The target is a peptidoglycan-binding domain-containing protein from Streptomyces.

Target sequence: MPNHARFRALATAVATVSLIGGTMTVAPAALASAASVQTYSCPYYSSNGREYAGHYSGNTVVPSTTSVSDGGIEAQCLLKFVNRDPGPIDGIFGSNSQRAMAQAQHDINIWYGTHLTEDGLPGPATWPKFRKWVYDVMVA

Starting binder sequence: MTAEERKAEIRAMIEALEELRELSPEDAAQIERDIEEFRKALKQDDEKLRLYHEKAERKLERYARRAA

Backbone model:
Amino acid sequence: MPNHARFRALATAVATVSLIGGTMTVAPAALASAASVQTYSCPYYSSNGREYAGHYSGNTVVPSTTSVSDGGIEAQCLLKFVNRDPGPIDGIFGSNSQRAMAQAQHDINIWYGTHLTEDGLPGPATWPKFRKWVYDVMVA
Amino acid sequence: MTAEERKAEIRAMIEALEELRELSPEDAAQIERDIEEFRKALKQDDEKLRLYHEKAERKLERYARRAA
Repeated sequence: MPNHARFRALATAVATVSLIGGTMTVAPAALASAASVQTYSCPYYSSNGREYAGHYSGNTVVPSTTSVSDGGIEAQCLLKFVNRDPGPIDGIFGSNSQRAMAQAQHDINIWYGTHLTEDGLPGPATWPKFRKWVYDVMVA
Repeated sequence: MTAEERKAEIRAMIEALEELRELSPEDAAQIERDIEEFRKALKQDDEKLRLYHEKAERKLERYARRAA
């Protein structure tokens, strides 16, 4: 059964690549952060089968696309957690964040068989499914 | 990657989990639930299969980190 040995090597290689990728991005991000942009941390936690990122502001309000908001930070953090790149975690839900959210809404619709509008703007229909999906694919 | 390649990788990940289940009694119940989930994933359409493949990789990364 050679698949077991091959796959254990593959699993180890994936973990190593993740660590290398994290360390290799420090220099460019540090330079950009020092020059221009306030960014926020993502203190993730789970509750009742849903994921949160420490900037909870309810499940109904669409994040501002032009101003810093807790909902913007929260959604950006959750998108980053599930490997849908939101751009910088700056709380301003701009085009990169909206593209990542539309990708997430599409994948949520596939995963649950739902019909979220895939507009990149999380409102009352998106927020509960998004938190549940992030928990289900990343934590459970 | 093709759907058939994803299925082959998921099958390999299931085999790895079957081995880990025998080596890790404290995790055996959760590992068995994971195996059942990924066996069901092999029956899903290509888009859902893509998402289950992503989930399976993350699960194995978590188990690998705990084993290290």

All structures and binding outcomes described here were computed rather than measured.

Trial 1 applied M13I+R50Q+K55M+R62L to the starting binder, the first baseline. In helix 1, M13 had no stable partner. In helix 3, R50 formed a salt bridge with target D107, K55 lay against W111 and V137 and hydrogen-bonded to the D136 backbone, and R62 bonded to the backbone of V139 and A140. The edits seemed to hurt predicted binding badly. The variant could not be placed reliably on the target, perhaps because three polar anchors were altered at once.

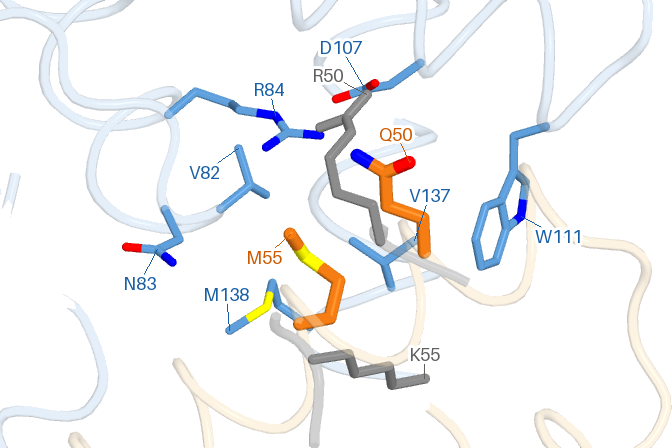
K55M and R50Q near target R84, D107, W111 and V137, with old side chains gray, new ones orange and target residues blue. Each close-up shows one of several predicted models, with close polar atoms joined by dashes; a bond that most other predictions lack is treated as absent in the text.

Trial 2 introduced E19A+E54D+K55I. E19 of helix 1 hydrogen-bonded to target H4, E54 of helix 3 paired with R84, and K55 lay across W111 and V137. The set was expected to lower affinity sharply. No dependable complex emerged. Aspartate keeps the charge of glutamate but may have fallen short of R84, and isoleucine lacks the amine with which lysine could reach the D136 backbone.

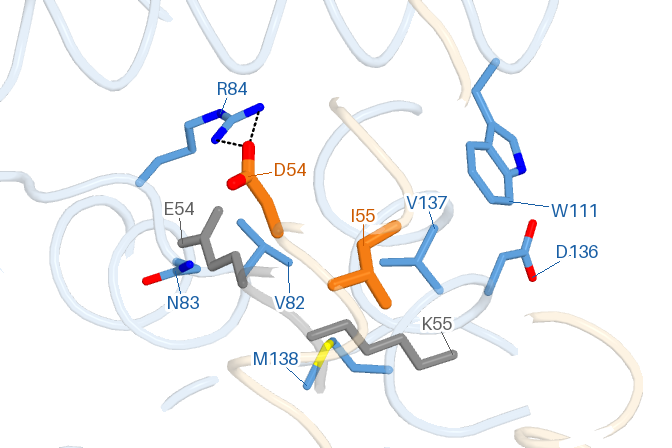
K55I and E54D near target R84, W111, D136 and V137.

Trial 3 tested A12W+L51V+E54M. A12 of helix 1 grazed target R6, L51 of helix 3 nestled against D107, I110 and W111, and E54 paired with R84. The combination was predicted to be strongly unfavorable for binding. Its position on the target was uncertain. Valine may have underfilled the space that leucine occupied, while methionine could not form a salt bridge.

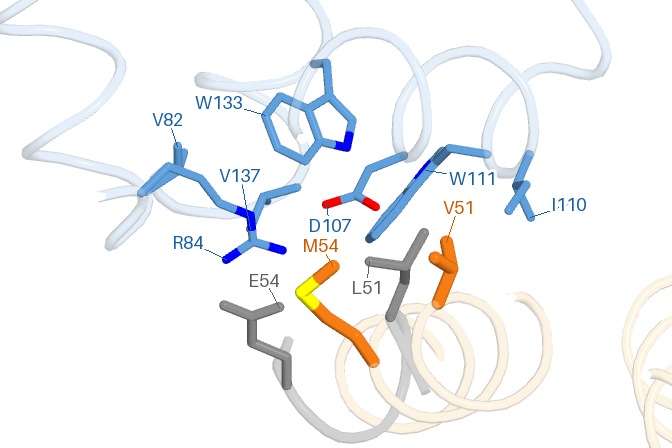
L51V and E54M near target R84, D107, I110 and W111.

Trial 4 made E19Q+E47K+K48L+L51K. E19 bonded to target H4, while E47, K48 and L51 of helix 3 all touched I110, the latter two also meeting W111. Swapping these in left a much weaker binder in the prediction. No convincing arrangement was found. One plausible cost was bringing a lysine charge against the nonpolar I110 and W111 at position 51.

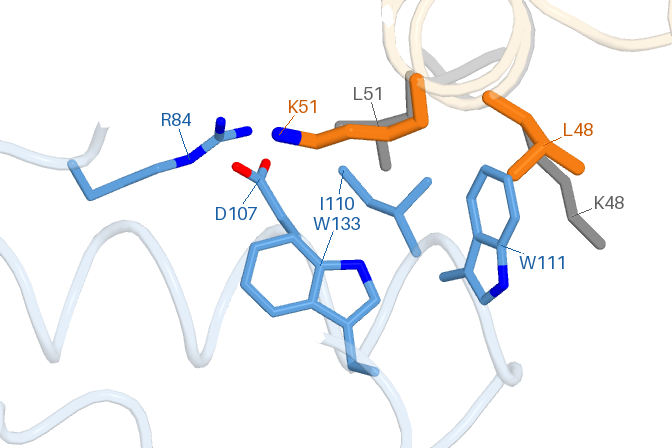
L51K and K48L near target D107, I110 and W111.

Trial 5 combined E15D+A16R+E47G+K55M. In helix 1, E15 brushed target N3 and A16 rested on F7; E47 met I110, and K55 bonded to the D136 backbone. Modelled binding appeared to suffer greatly. The binder shifted, D15 and R16 had no steady partners, and G47 scarcely reached I110. M55 still covered W111 and V137 but lacked the hydrogen bond, suggesting that lysine offered more here than its hydrocarbon stem.

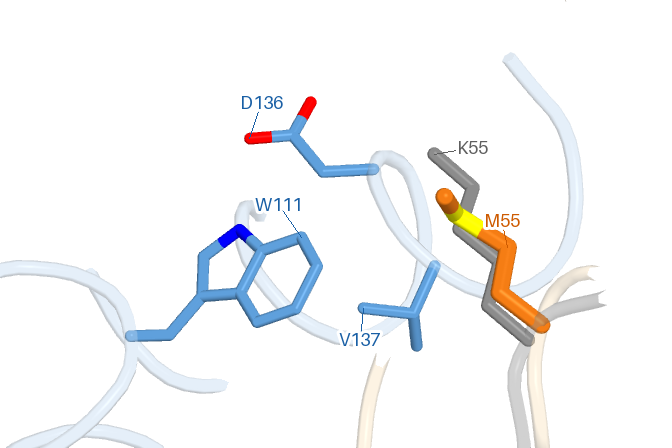
K55M near target W111, D136 and V137.

Trial 6 examined E15N+L51R+R58F. E15 lightly touched target N3, L51 sat against I110 and W111, and R58 of helix 3 leaned on M138. These edits were expected to reduce affinity steeply. The binding mode became unclear. A large, charged arginine probably suited the site of L51 poorly, although the effect of F58 could not be separated from it.

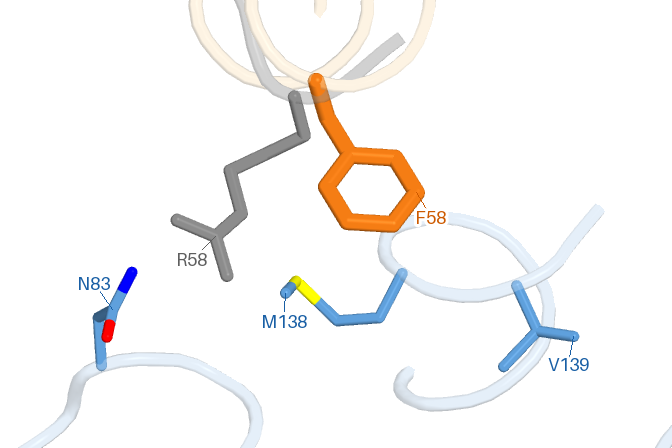
R58F near target N83, M138 and V139.

Trial 7 tried M13Q+K48W+Y52L. M13 had no lasting contact, whereas K48 and Y52 of helix 3 both lay against target W111, with K48 also on I110. The result was highly unfavorable for computed binding. No reliable complex was obtained. A rigid tryptophan may have crowded the site, or the tyrosine ring may have been missed.

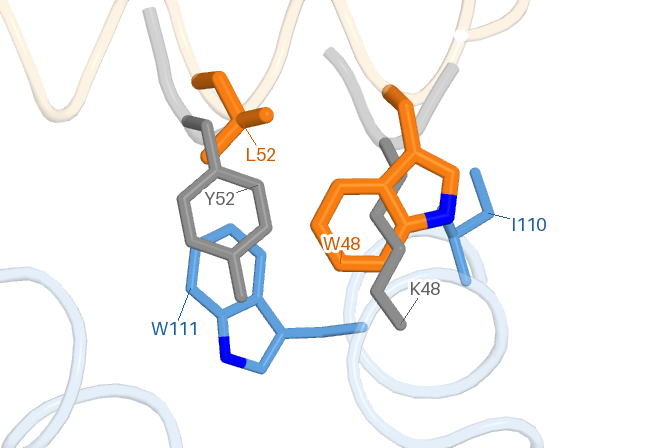
K48W and Y52L near target I110 and W111.

Trial 8 introduced M13I+E15A+D46P+Y52I. M13 and D46, the latter near the start of helix 3, had no stable partners; E15 grazed target N3, and Y52 rested on W111. The swaps left a weaker predicted binder. I13, A15 and P46 made no steady contacts, and the binder moved, with A16 leaving F7 and K48 gaining a bond to the W111 backbone. I52 still touched W111, but perhaps less effectively than a broad aromatic ring.

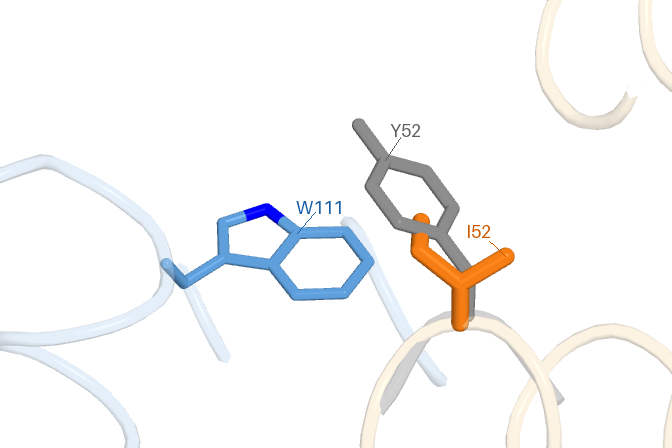
Y52I beside target W111.

Trial 9 made Q30K+E47D+R62Q. Q30 of helix 2 had no steady partner, E47 touched target I110, and R62 bonded to the backbone of V139 and A140. The edits seemed to help predicted binding, and all three entered the baseline. In a shifted arrangement, K30 just reached V139 and A140, D47 stayed on I110, and Q62 bonded to the M138 backbone, while K48 left W111 and A16 left F7. The lysine may have suited the target's negatively charged C-terminus, and glutamine preserved backbone bonding, but no edit could be credited alone.

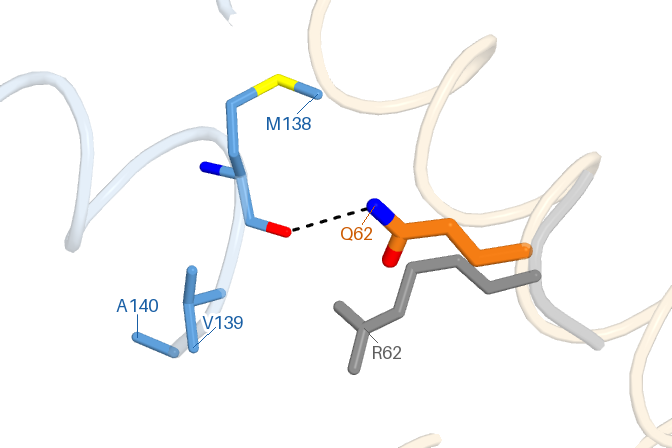
R62Q near target M138, V139 and A140.

Trial 10 applied A12F+E19I+K30E+K59Q. In the new baseline, A12 touched target H4 and F7, E19 paired with R8, K30 skimmed V139 and A140, and K59 of helix 3 bonded to the A140 backbone. Affinity was expected to fall substantially. The binder moved and F12 settled on A5, R6 and L10, but I19 and E30 had no stable partners, and Q59 only brushed A140. Removing two positive charges near the C-terminus, and losing the salt bridge, may have outweighed the new packing.

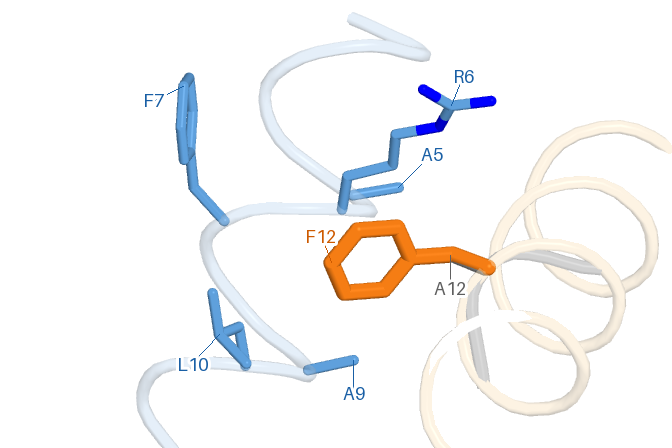
A12F near target A5, R6, F7 and L10.

Trial 11 tested K7R+K48M+L51I+Y52L. K7 of binder helix 1 had no steady contact, K48 touched target I110, and L51 and Y52 both met W111. The set was predicted to be very unfavorable for binding. I51 and L52 kept the old partners and M48 turned to W111, but the binder shifted and K55 lost W111, even as helix 1 gained contacts. Side-chain shape thus appeared to matter, beyond hydrophobicity alone.

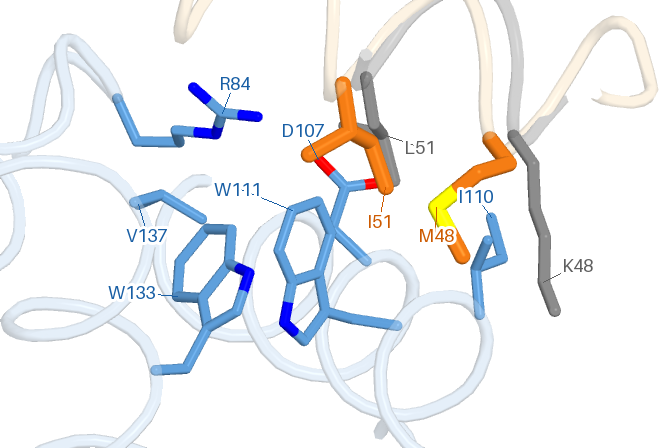
L51I and K48M near target D107, I110 and W111.

Trial 12 combined M13I+D34N+D46P+R58I. M13 now rested on target F7, while D34 of helix 2 and D46 had no stable partners. R58 touched V82 and M138 and bonded to the V82 backbone, but lay near the like-charged R84. Swapping these in gave a stronger predicted binder, and all four were carried forward. I13 left F7, P46 remained out of contact, N34 grazed A140 and I58 lay on M138. As the binder shifted, K30 closed on A140 and K59 gained a bond to the V139 backbone. Isoleucine plausibly relieved repulsion from R84, and asparagine removed a negative charge near the C-terminus. Neither was tested alone, and M13I and D46P had also appeared in the weaker variant of trial 8.

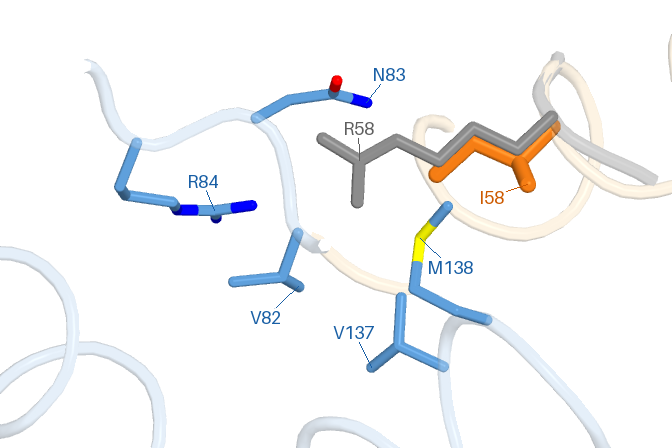
R58I near target V82, R84 and M138.

Trial 13 examined K30F+Y52Q+Q62D. K30 bonded to the backbone of target V139 and touched A140, Y52 lay on W111, and Q62 bonded to the M138 backbone. The changes seemed to harm modelled binding severely. F30 and D62 made no steady contacts, though Q52 remained on W111. Neither phenylalanine nor aspartate can ordinarily donate a side-chain hydrogen bond to a backbone carbonyl, a likely part of the cost.

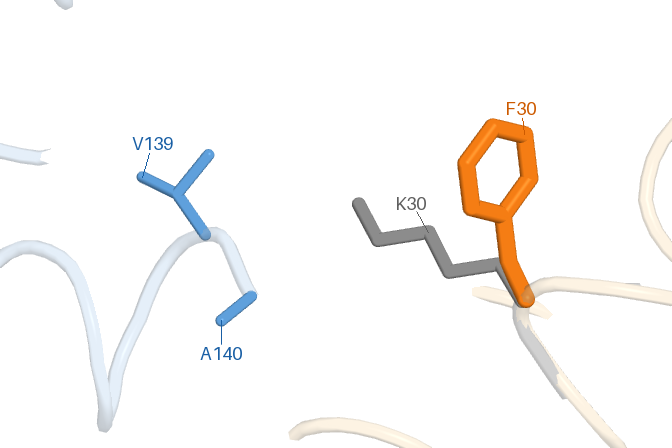
K30F near target V139 and A140.

Trial 14 tried E37F+D47F+L51W+K55Y. E37 of helix 2 barely met target W111, D47 touched I110, and L51 and K55 both lay against W111. The edits were expected to cut affinity drastically. The variant found no well-defined place on the target. Four new aromatic side chains probably overcrowded the surface around I110 and W111.

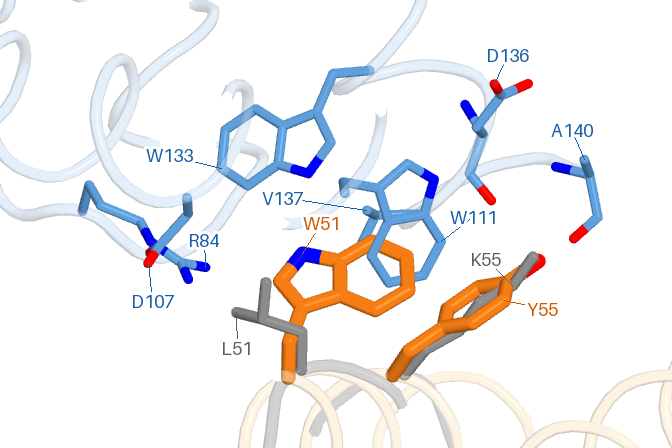
L51W and K55Y near target D107, W111, D136 and V137.

Trial 15 introduced N34Y+D47A+Y52H. N34 brushed target A140, D47 touched I110, and Y52 rested on W111. The combination was unfavorable for predicted binding. A47 and H52 kept their partners, and Y34 bonded to the A140 backbone. However, K30 lost its hold on V139 and A140, and K59 its bond to V139, suggesting that the tyrosine gained its bond at the lysines' expense.

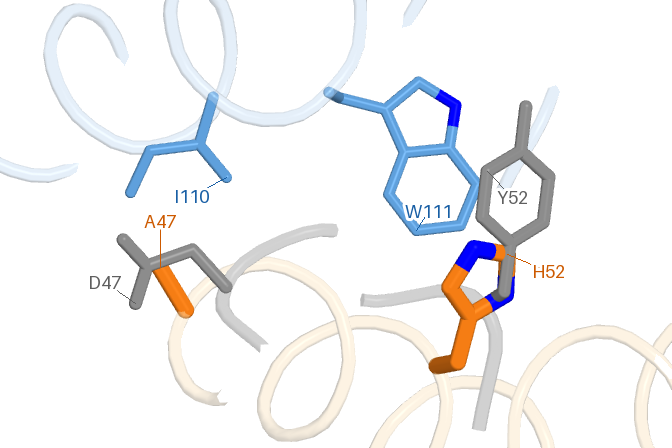
D47A and Y52H near target I110 and W111.

Trial 16 made K48R+R50K+L51P+Q62E. K48 and L51 touched target I110, R50 paired with D107, and Q62 bonded to the M138 backbone. These swaps left a far weaker binder by prediction. In a shifted complex, R48 bonded to the backbone of I110 and W111, but K50 and P51 both lost D107, and E62 only grazed M138. Proline may have distorted helix 3, while lysine and glutamate failed to reproduce the bonds of the similar residues they replaced.

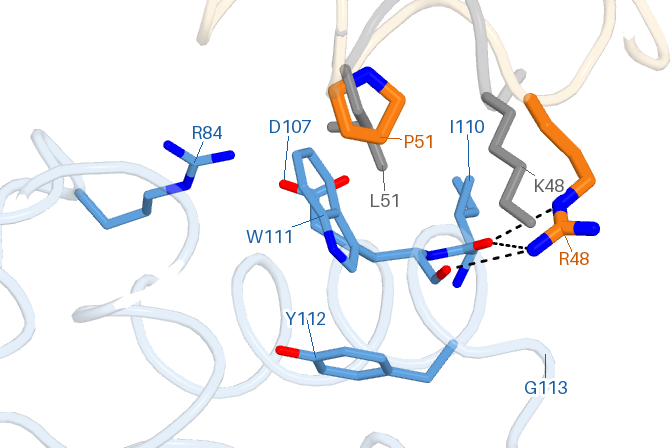
L51P and K48R near target D107, I110 and W111.

Trial 17 tested N34V+D47F+K55Y. N34 lightly touched target A140, D47 met I110, and K55 spanned W111 and V137 to reach the D136 backbone. Computed binding seemed to be badly impaired. No trustworthy complex formed, as in trial 14, although L51 was now intact. The shared edits D47F and K55Y therefore came under suspicion, possibly for their bulk.

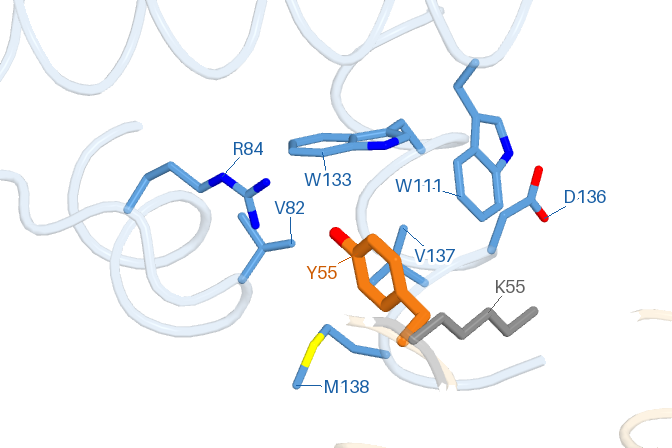
K55Y near target W111, D136 and V137.

The best design overall was that of trial 12, carrying M13I+Q30K+D34N+D46P+E47D+R58I+R62Q. It was predicted to bind far better than the starting design, and its interface was modelled with confidence.

Final binder sequence: MTAEERKAEIRAIIEALEELRELSPEDAAKIERNIEEFRKALKQDPDKLRLYHEKAEIKLEQYARRAA

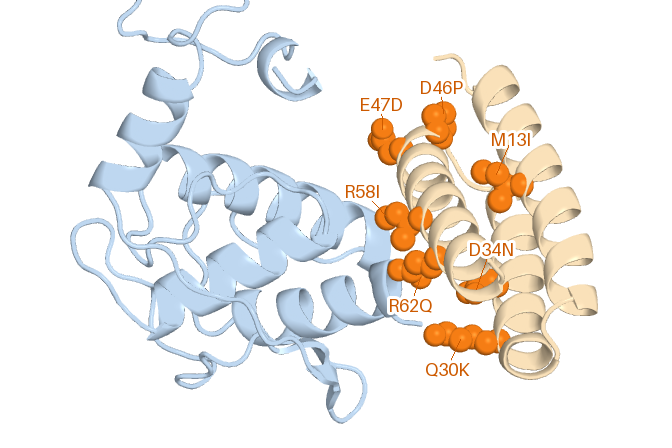
The whole final complex, with the target pale blue, the binder pale orange and side chains that differ from the start as orange spheres.

The predictions favored a binder that laid helix 3 across target I110 and W111 and along the C-terminal residues D136 to A140, with support from helix 2 and no steady contribution from helix 1. At the center they favored leucine at binder position 51, tyrosine at 52, and a lysine at 55 that could both pack and reach the D136 backbone. Every variant altered at these positions fared worse, though always with other edits present. Alongside, D47 and K48 covered I110, and the nonpolar I58 met M138 without bringing a positive charge near R84.

Around this center, the predictions favored arginine at binder position 50 opposite target D107, glutamate at 54 opposite R84, and hydrogen-bond donors for the backbone of M138 to A140, supplied by K30, K59 and Q62. They argued against acidic residues at 30 and 62, added aromatic bulk around I110 and W111, and charge, proline or beta-branching at 51. Even conservative replacements at the main contacts warranted caution, since reach and shape appeared to count as much as chemical class.